# Residue replacements in a minibinder against a metallophosphoesterase family protein

The target is a metallophosphoesterase family protein from Desulfovibrionaceae.

Target sequence: MTPAAPSGDSKGGVPPLAAGGIPSPSSSPPLPPTPPTPPAPPRRIAVLADIHANLQALTAVLADLDALAAGWGRPPRLVALGDMIGYGGDPGAVLDVVQARGMAAILGNHEKGALDPACRKRCFHIQSREALERTCELLSEADRKYLAGLPGHLVLDGCRFTHGMPPDDPLTYFITRDDDELAAAFADFTERVCFVGHSHVLEGACFSGGRLTRLELGDEALSLEAGGRYILCCGSVGQPRDGDNRAKYVIFDPADTTVAVRRVAYDIKAAADRIVARGLPERYAKRLW

Starting minibinder: MKIKYALEVESEDGDLINATYILIRTFLDDKGEVIKIRKTYKSYDDIMSVHGLLPDILRLINK

Predicted complex (target, then binder):
């Protein structure tokens, strides 16, 4: 995805007024219209999946992003890929940060379960349901109102953002799709890239020339191939499941169509202690390690 | 490409609620040779959800 070229502004610059001339009467034509403003360069997008009420991980991620962005000419656009709540000890504080930073956000399955008791009962087994009920007790009415207004997916700057599989499914996991199912999923959206969460892993698929190729998001930035369309799993900020307990998020650069993974250490003990202090199951604290 | 799925469970004293679940995906080429193995660390909550990984895994095992 290449940023649009600046408009071909060949009509700029007839000076507003001729220097040094005494204008003839009646022959002073109106000034030419100003040339069109070139389009602003596209902003990078930071994609923060599965924050899971982990305030310490979110804080570390935002500090990492802000340090990178100090060298950029424009601030990045931020997207929260759902599951901002659940498991973690600080659901309200995480939602406050998401709002204060102006993140575009979508619903994940934990938000749907928090908002709808029937969804909670249908989608979560008893131990998970009881834990999610505790999370609901920690949410204010303002928090619930904020969540209730969120969409199930977003399309921004030619990219799709879904919690699970496209077009807007928060429940279906990428990691249990076979190649035929993944290839078929590309018929469900038209954007060049769909960023997904939910699986808490860093991998994806490319569909190009009728062929599906699986890929991993590793230490080197992924360059999107011309003509390729992608579904990319963005890892997890708050509950990584890839054997590396650092917080993960991705940065999409639309100028050169690259996706880079960031891996950020954070105060795991503090996050784990908050889970226990807020009356959530100890297994959620132990899992962070 | 073919994917084989396995689920390993690591528990203390048979405590399945607090166990570590490891989803293992083994990727095979057209000749049946292993290309790669990916491990994903999951919890009881992930496995036992009604719309979670266990129904998906059971469907995939039965293909």
């Amino acid at each position: 995805m290449t940023p649009a070229a600046p408009s071909g502004d060949s009509k700029g610059g007839v000076p507003p007024l001729a220097a040094g001339g005494i204008p003839s009467p009646s022959s002073s034509p109106p000034l030419p219209p100003t040339p069109p403003t070139p389009p602003a360069p596209p902003r990078r997008i930071a994609v923060l999946a599965d924050i899971h009420a982990n305030l310490q991980a979110l804080t570390a991620v935002l500090a990492d992003l802000d340090a990178l962005a100090a060298g950029w000419g424009r601030p990045p656009r931020l997207v929260a890929l759902g599951d901002m709540i659940g498991y973690g000890g600080d659901p309200g504080a995480v939602l406050d940060v998401v709002q204060a930073r102006g993140m575009a956000a979508i619903l994940g399955n934990h938000e749907k379960g928090a908002l709808d008791p029937a969804c909670r009962k249908r989608c979560f087994h008893i131990q998970s349901r009881e834990a999610l009920e505790r999370t609901c007790e920690l949410l204010s009415e303002a928090d619930r109102k904020y969540l209730a207004g969120l969409p199930g997916h977003l399309v921004l700057d030619g990219c799709r953002f879904t919690h699970g599989m496209p077009p807007d499914d928060p429940l279906t996991y990428f990691i249990t799709r076979d190649d035929d199912e993944l290839a078929a999923a590309f018929a469900d959206f038209t954007e060049r890239v769909c960023f997904v969460g939910h699986s808490h892993v860093l991998e994806g698929a490319c569909f190009s020339g009728g062929r599906l190729t699986r890929l991993e998001l590793g230490d080197e930035a992924l360059s999107l191939e011309a003509g390729g369309r992608y579904i990319l799993c963005c890892g997890s900020v708050g509950q990584p499941r890839d054997g590396d307990n650092r917080a993960k998020y991705v940065i999409f650069d639309p100028a050169d169509t690259t996706v880079a993974v960031r891996r950020v250490a954070y105060d795991i003990k503090a996050a784990a202690d908050r889970i226990v202090a807020r009356g959530l199951p100890e297994r959620y604290a132990k899992r962070l390690w | 490409m073919k994917i084989k799925y396995a689920l390993e469970v690591e528990s203390e004293d048979g405590d399945l609620i607090n166990a570590t679940y490891i989803l293992i995906r083994t990727f095979l080429d057209d000749k049946g040779e292993v290309i790669k193995i990916r491990k994903t660390y999951k919890s009881y909550d992930d496995i036992m959800s009604v719309h979670g990984l266990l129904p998906d895994i059971l469907r995939l095992i039965n293909k």

All structures and binding outcomes here are a model's in silico predictions, not measurements.

## 1. Arg25Leu

Versus the starting design, our first baseline, Arg25Leu is predicted to bind far worse. Arg25, on the binder's second strand, lies against target Ile175 and forms a salt bridge with target Glu203, despite the nearby positive charge of target Arg214. The leucine variant cannot be placed reliably on the target, so its contacts are unknown. Losing the charge pair is a plausible cause, and Arg25 stays.

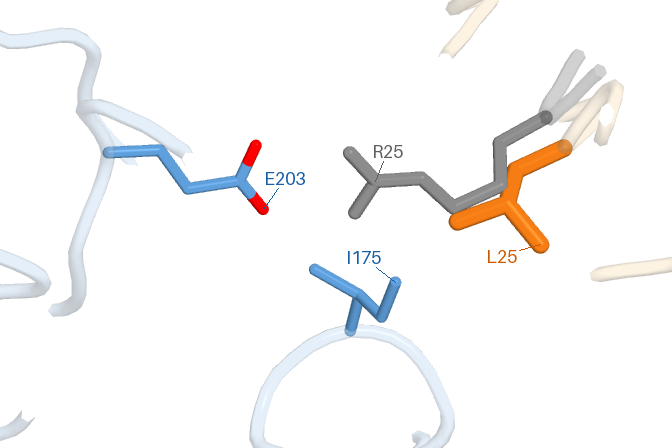
Arg25Leu laid onto the earlier design's pose, with the old side chain in gray, the new one in orange and target Ile175 and Glu203 in blue. Each close-up shows one of several predicted models, with close polar atoms joined by dashes; only those that persist from model to model count as bonds in the text.

## 2. Ser43Thr

Carrying Ser43Thr, the binder is expected to bind about as before. Both residues hydrogen-bond to target Arg287 from the loop before the binder's first helix, and threonine, with its extra methyl group, also rests against that arginine. Elsewhere, binder Lys42 loses its hydrogen bond to target Ser199, and binder Leu53 loses contact with target Tyr173 and Ile175. The replacement is not kept.

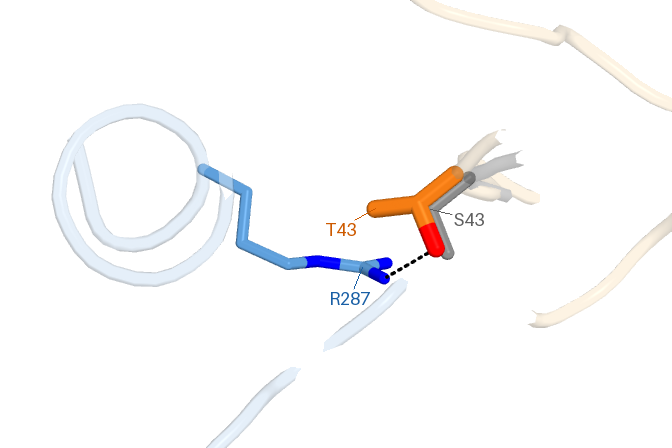
Ser43Thr beside target Arg287.

## 3. Ser49Asp

Once Ser49Asp is made, the modelled interaction is strengthened. In the loop after the binder's first helix, serine hydrogen-bonds to the backbone of target Cys123. Aspartate instead sits against target Phe124 and hydrogen-bonds to target Ser128 and the backbone of target His125. Next door, binder Val50 gains a backbone-to-backbone hydrogen bond with target Cys123.

A carboxylate can accept several hydrogen bonds at once, which probably anchors this loop more firmly. Ser49Asp joins the baseline.

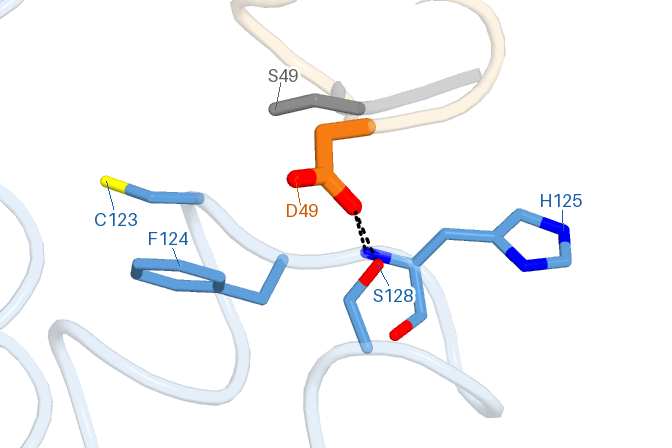
Ser49Asp with target Cys123, Phe124, His125 and Ser128.

## 4. Lys42Tyr

With Lys42Tyr introduced, predicted affinity rises sharply. Lys42, on the binder's third strand, hydrogen-bonds to the backbone of target Ser199, but it also holds a positive charge against target Arg241. Tyrosine keeps the Arg241 contact without that charge, and relief from repulsion likely outweighs the lost hydrogen bond.

The neighbours adjust too: binder Thr40 trades target Val201 for Arg241, and the backbone of binder Tyr41 gains a hydrogen bond to target Arg287. Binder Leu23 and Phe27 lose touch with target Ile175 and Arg214, respectively. Lys42Tyr is carried forward alongside Ser49Asp.

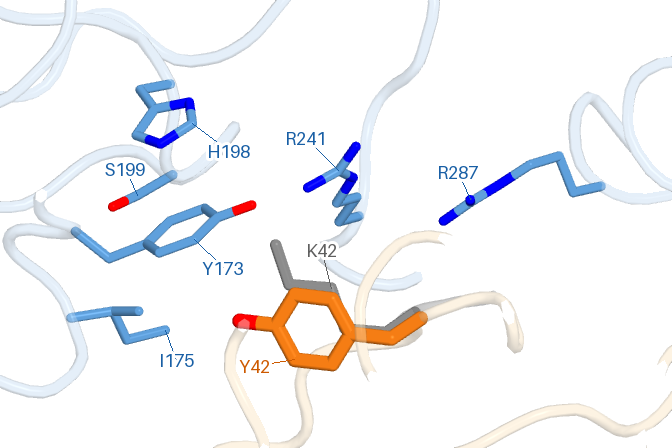
Lys42Tyr among target residues including Ile175, Ser199, Arg241 and Arg287.

## 5. Leu53Phe

Versus the baseline, Leu53Phe is computed to bind about equally well. Leucine, in the binder's second helix, contacts target Tyr173, while the larger phenylalanine also reaches target Thr176. Binder Leu23 and Ile57 pick up contacts with target Ile175 and Thr176, respectively, and binder Thr40 leaves target Arg241. The added packing brings no clear benefit, so Leu53 remains.

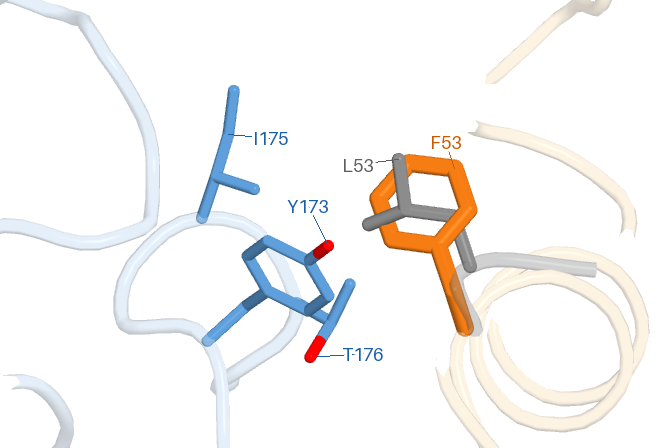
Leu53Phe next to target Tyr173, Ile175 and Thr176.

## 6. Arg38Lys

Given Arg38Lys, the binder is predicted to engage the target as before. Arginine, on the binder's third strand, lies along target Glu216 and forms a salt bridge with it. Lysine does the same and adds a bridge to target Glu203. Either positive side chain appears to suit this acidic patch, and the baseline keeps arginine.

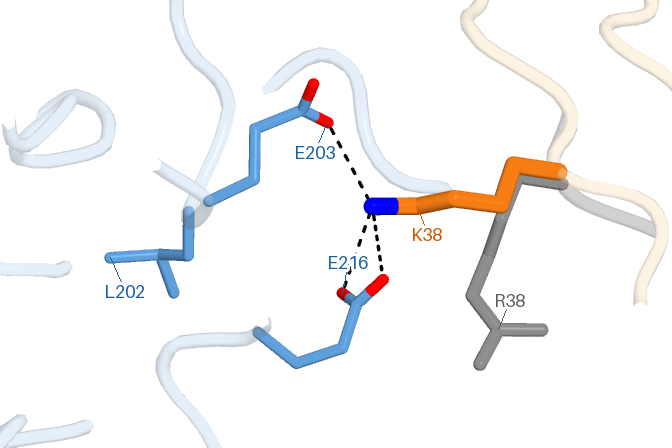
Arg38Lys with target Leu202, Glu203 and Glu216.

## 7. Val50Asn

Once Val50Asn is in place, the predicted interaction is stronger. Valine, in the loop between the binder's helices, touches target Arg122 and Cys123 and shares a backbone hydrogen bond with the latter. Asparagine keeps both Cys123 interactions and hydrogen-bonds to the backbone of target Arg122. Binder Leu23 also regains contact with target Ile175.

The amide probably helps by satisfying a polar backbone group, which valine's hydrocarbon side chain cannot do. Val50Asn enters the baseline.

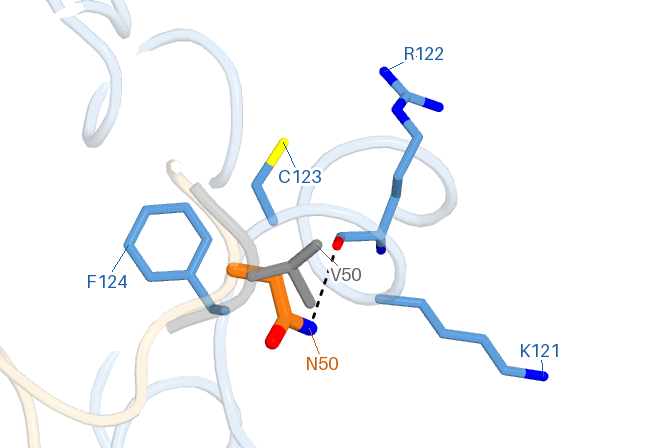
Val50Asn alongside target Lys121, Arg122, Cys123 and Phe124.

## 8. His51Pro

With His51Pro introduced, computed affinity holds about steady. Histidine, in the same binder loop, hydrogen-bonds to the backbone of target Cys123 and leans on target Leu171, whereas proline has no consistent partner. Binder Asn50 also stops nestling against target Cys123.

Other changes may compensate: binder Arg38 swaps its packing against target Glu216 for bonds to target Glu203 and the Leu202 backbone, and binder Arg59 pairs with target Asp178. His51 is retained.

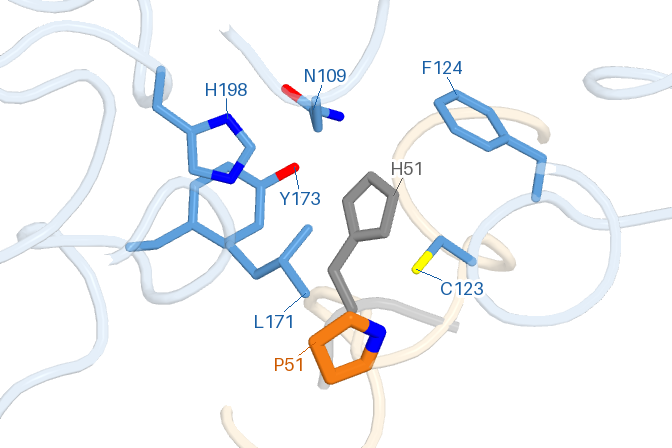
His51Pro amid target residues including Cys123, Phe124, Leu171 and Tyr173.

## 9. Tyr42Leu

Compared with the baseline, Tyr42Leu is predicted to bind about as well. Tyrosine rests on target Arg241, while leucine only grazes that residue and target Arg287. Binder Thr40 loses its contacts with target Ile175 and Arg241, as binder Arg38 picks up target Glu203 and binder Leu53 picks up target Ile175.

This suggests that the earlier gain at position 42 owes more to removing lysine's charge than to adding an aromatic ring. Tyr42 stays.

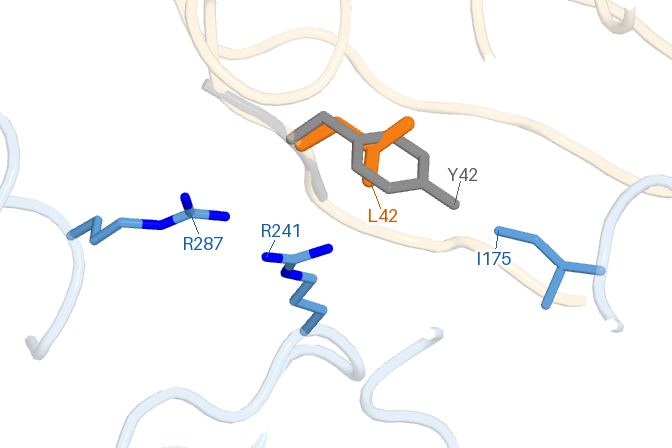
Tyr42Leu near target Ile175, Arg241 and Arg287.

## 10. Arg25Val

Bearing Arg25Val, the binder is expected to bind less readily. The short, neutral valine makes no lasting contact, giving up both arginine's packing against target Ile175 and its salt bridge to target Glu203. Binder Arg38 now pairs with that glutamate, but this and other new contacts do not restore the result.

Together with the leucine variant, this points to a need for reach and positive charge at this strand position. The replacement is dropped.

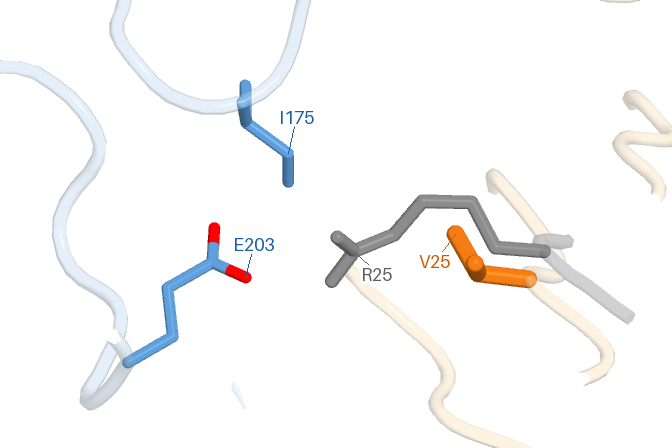
Arg25Val with target Ile175 and Glu203.

## 11. Asp45Ala

Once Asp45Ala is made, the modelled interaction is undermined. From the binder's first helix, aspartate hydrogen-bonds to target Ser128 and Tyr284, sits against that tyrosine and forms a salt bridge with target Arg283. Alanine merely brushes target Ser128. With no other contacts changing, loss of the carboxylate's network is the likely cause, and Asp45 is kept.

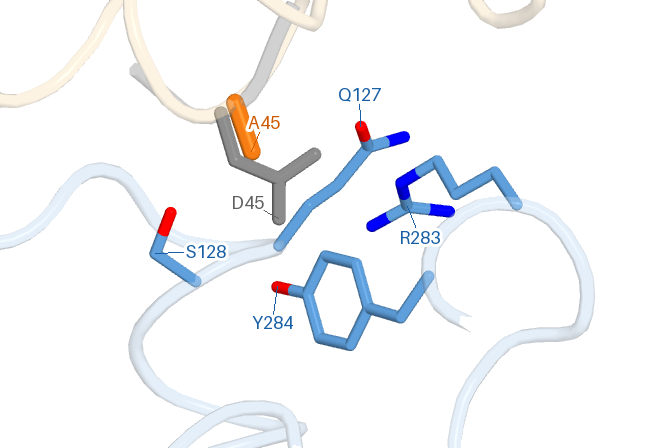
Asp45Ala among target Gln127, Ser128, Arg283 and Tyr284.

## 12. Ser43Leu

With Ser43Leu introduced, predicted affinity is essentially unchanged. This binder loop residue exchanges its hydrogen bond to target Arg287 for packing against target Arg283, Tyr284 and Arg287. The broader contact may offset the lost bond, and since threonine also fares similarly, the position looks tolerant. The baseline keeps serine.

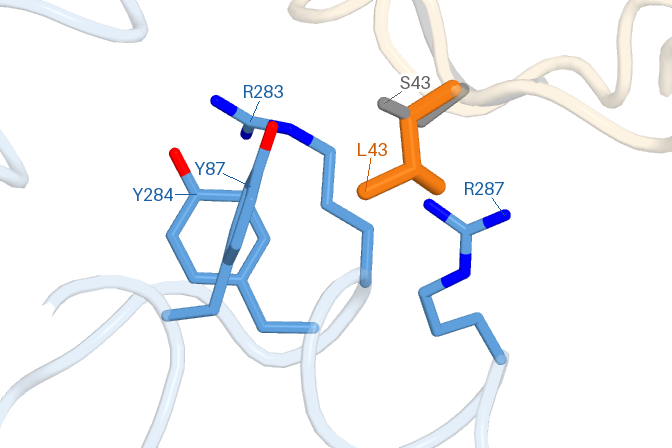
Ser43Leu with target Tyr87, Arg283, Tyr284 and Arg287.

## 13. Met1Asp

Against the baseline, Met1Asp is computed to bind about equally well. Methionine, at the binder's N-terminus, has only a glancing contact with target Arg214. Aspartate could in principle pair with that arginine, but it settles on no target residue, perhaps because the chain end is mobile. Met1 remains.

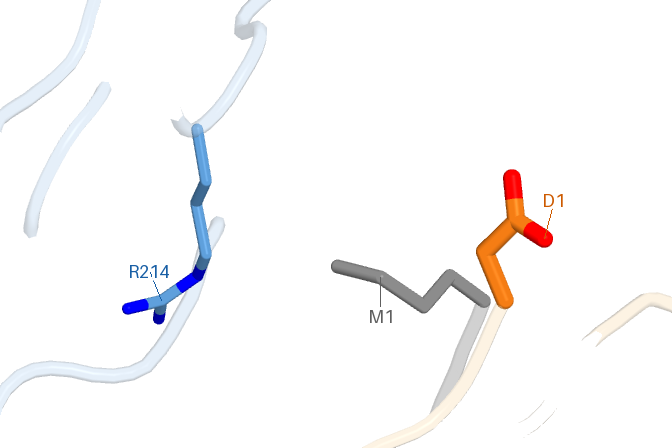
Met1Asp and target Arg214.

## 14. Asp45Glu

Carrying Asp45Glu, the binder is predicted to bind much as before. The longer acid keeps the hydrogen bond to target Tyr284 and the salt bridge to target Arg283, and adds a bridge to target Arg287. It still touches target Ser128, though without a hydrogen bond.

Among other shifts, binder Tyr41 and Asp46 lose their bonds to target Arg287, and Asp46 also loses its bond to target Tyr87. Set beside the alanine variant, this suggests that the carboxylate matters more than its exact reach. Asp45 stays.

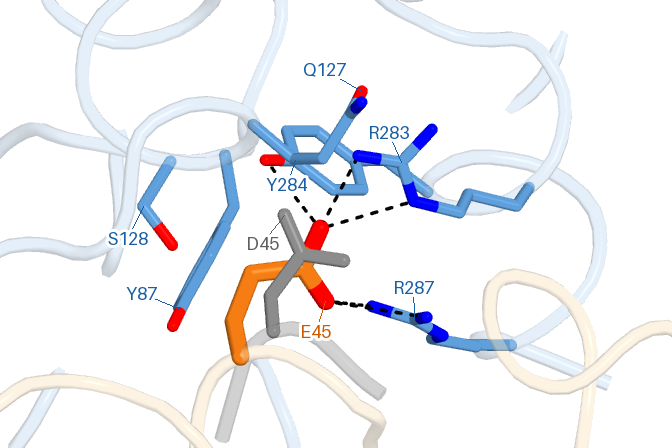
Asp45Glu among target residues including Tyr87, Ser128, Arg283, Tyr284 and Arg287.

## 15. Asp56Tyr

Once Asp56Tyr is made, the predicted interaction is weakened. Aspartate, in the binder's second helix, contacts target Thr176 and forms a salt bridge with target Arg177. Tyrosine preserves only the threonine contact, so its bulk apparently cannot make up for the charge pair. The replacement is not kept.

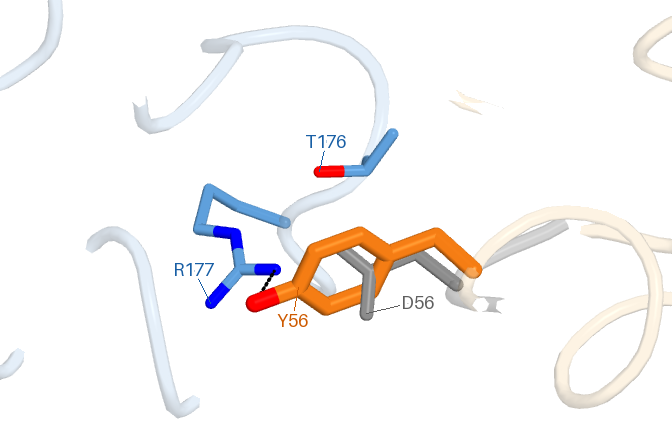
Asp56Tyr beside target Thr176 and Arg177.

## What this target wants from a binder

The best design combines Lys42Tyr, Ser49Asp and Val50Asn. It is predicted to bind far better than the starting design, and its interface is modelled with confidence.

Final sequence: MKIKYALEVESEDGDLINATYILIRTFLDDKGEVIKIRKTYYSYDDIMDNHGLLPDILRLINK

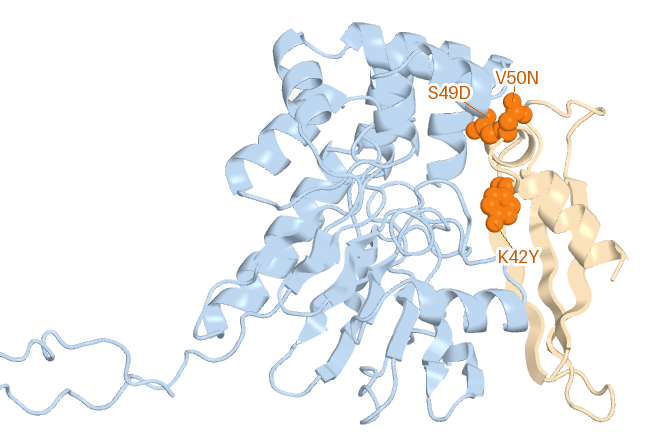
The whole final complex, with the target in pale blue, the binder in pale orange and the side chains that differ from the start as orange spheres.

The predictions favor matching the target's charges patch by patch. On the binder, that means arginine at 25 for target Glu203 and Ile175, arginine or lysine at 38 for target Glu216, either acid at 45 for target Arg283 and Tyr284, and aspartate at 56 for target Arg177. Position 42, beside target Arg241, does well with a neutral residue such as tyrosine or leucine.

They also favor short polar side chains along the target backbone from Arg122 to His125, namely aspartate at binder position 49 and asparagine at 50. Binder Tyr41 and Asp46 form further bonds with target Arg241 and Arg287, though no variant tests their importance. Binder positions 1, 43, 51 and 53 tolerate the replacements tried without clear gain.

The predictions argue against a positive charge at binder position 42, and against trading the salt bridges at 25, 45 or 56 for aliphatic or aromatic side chains.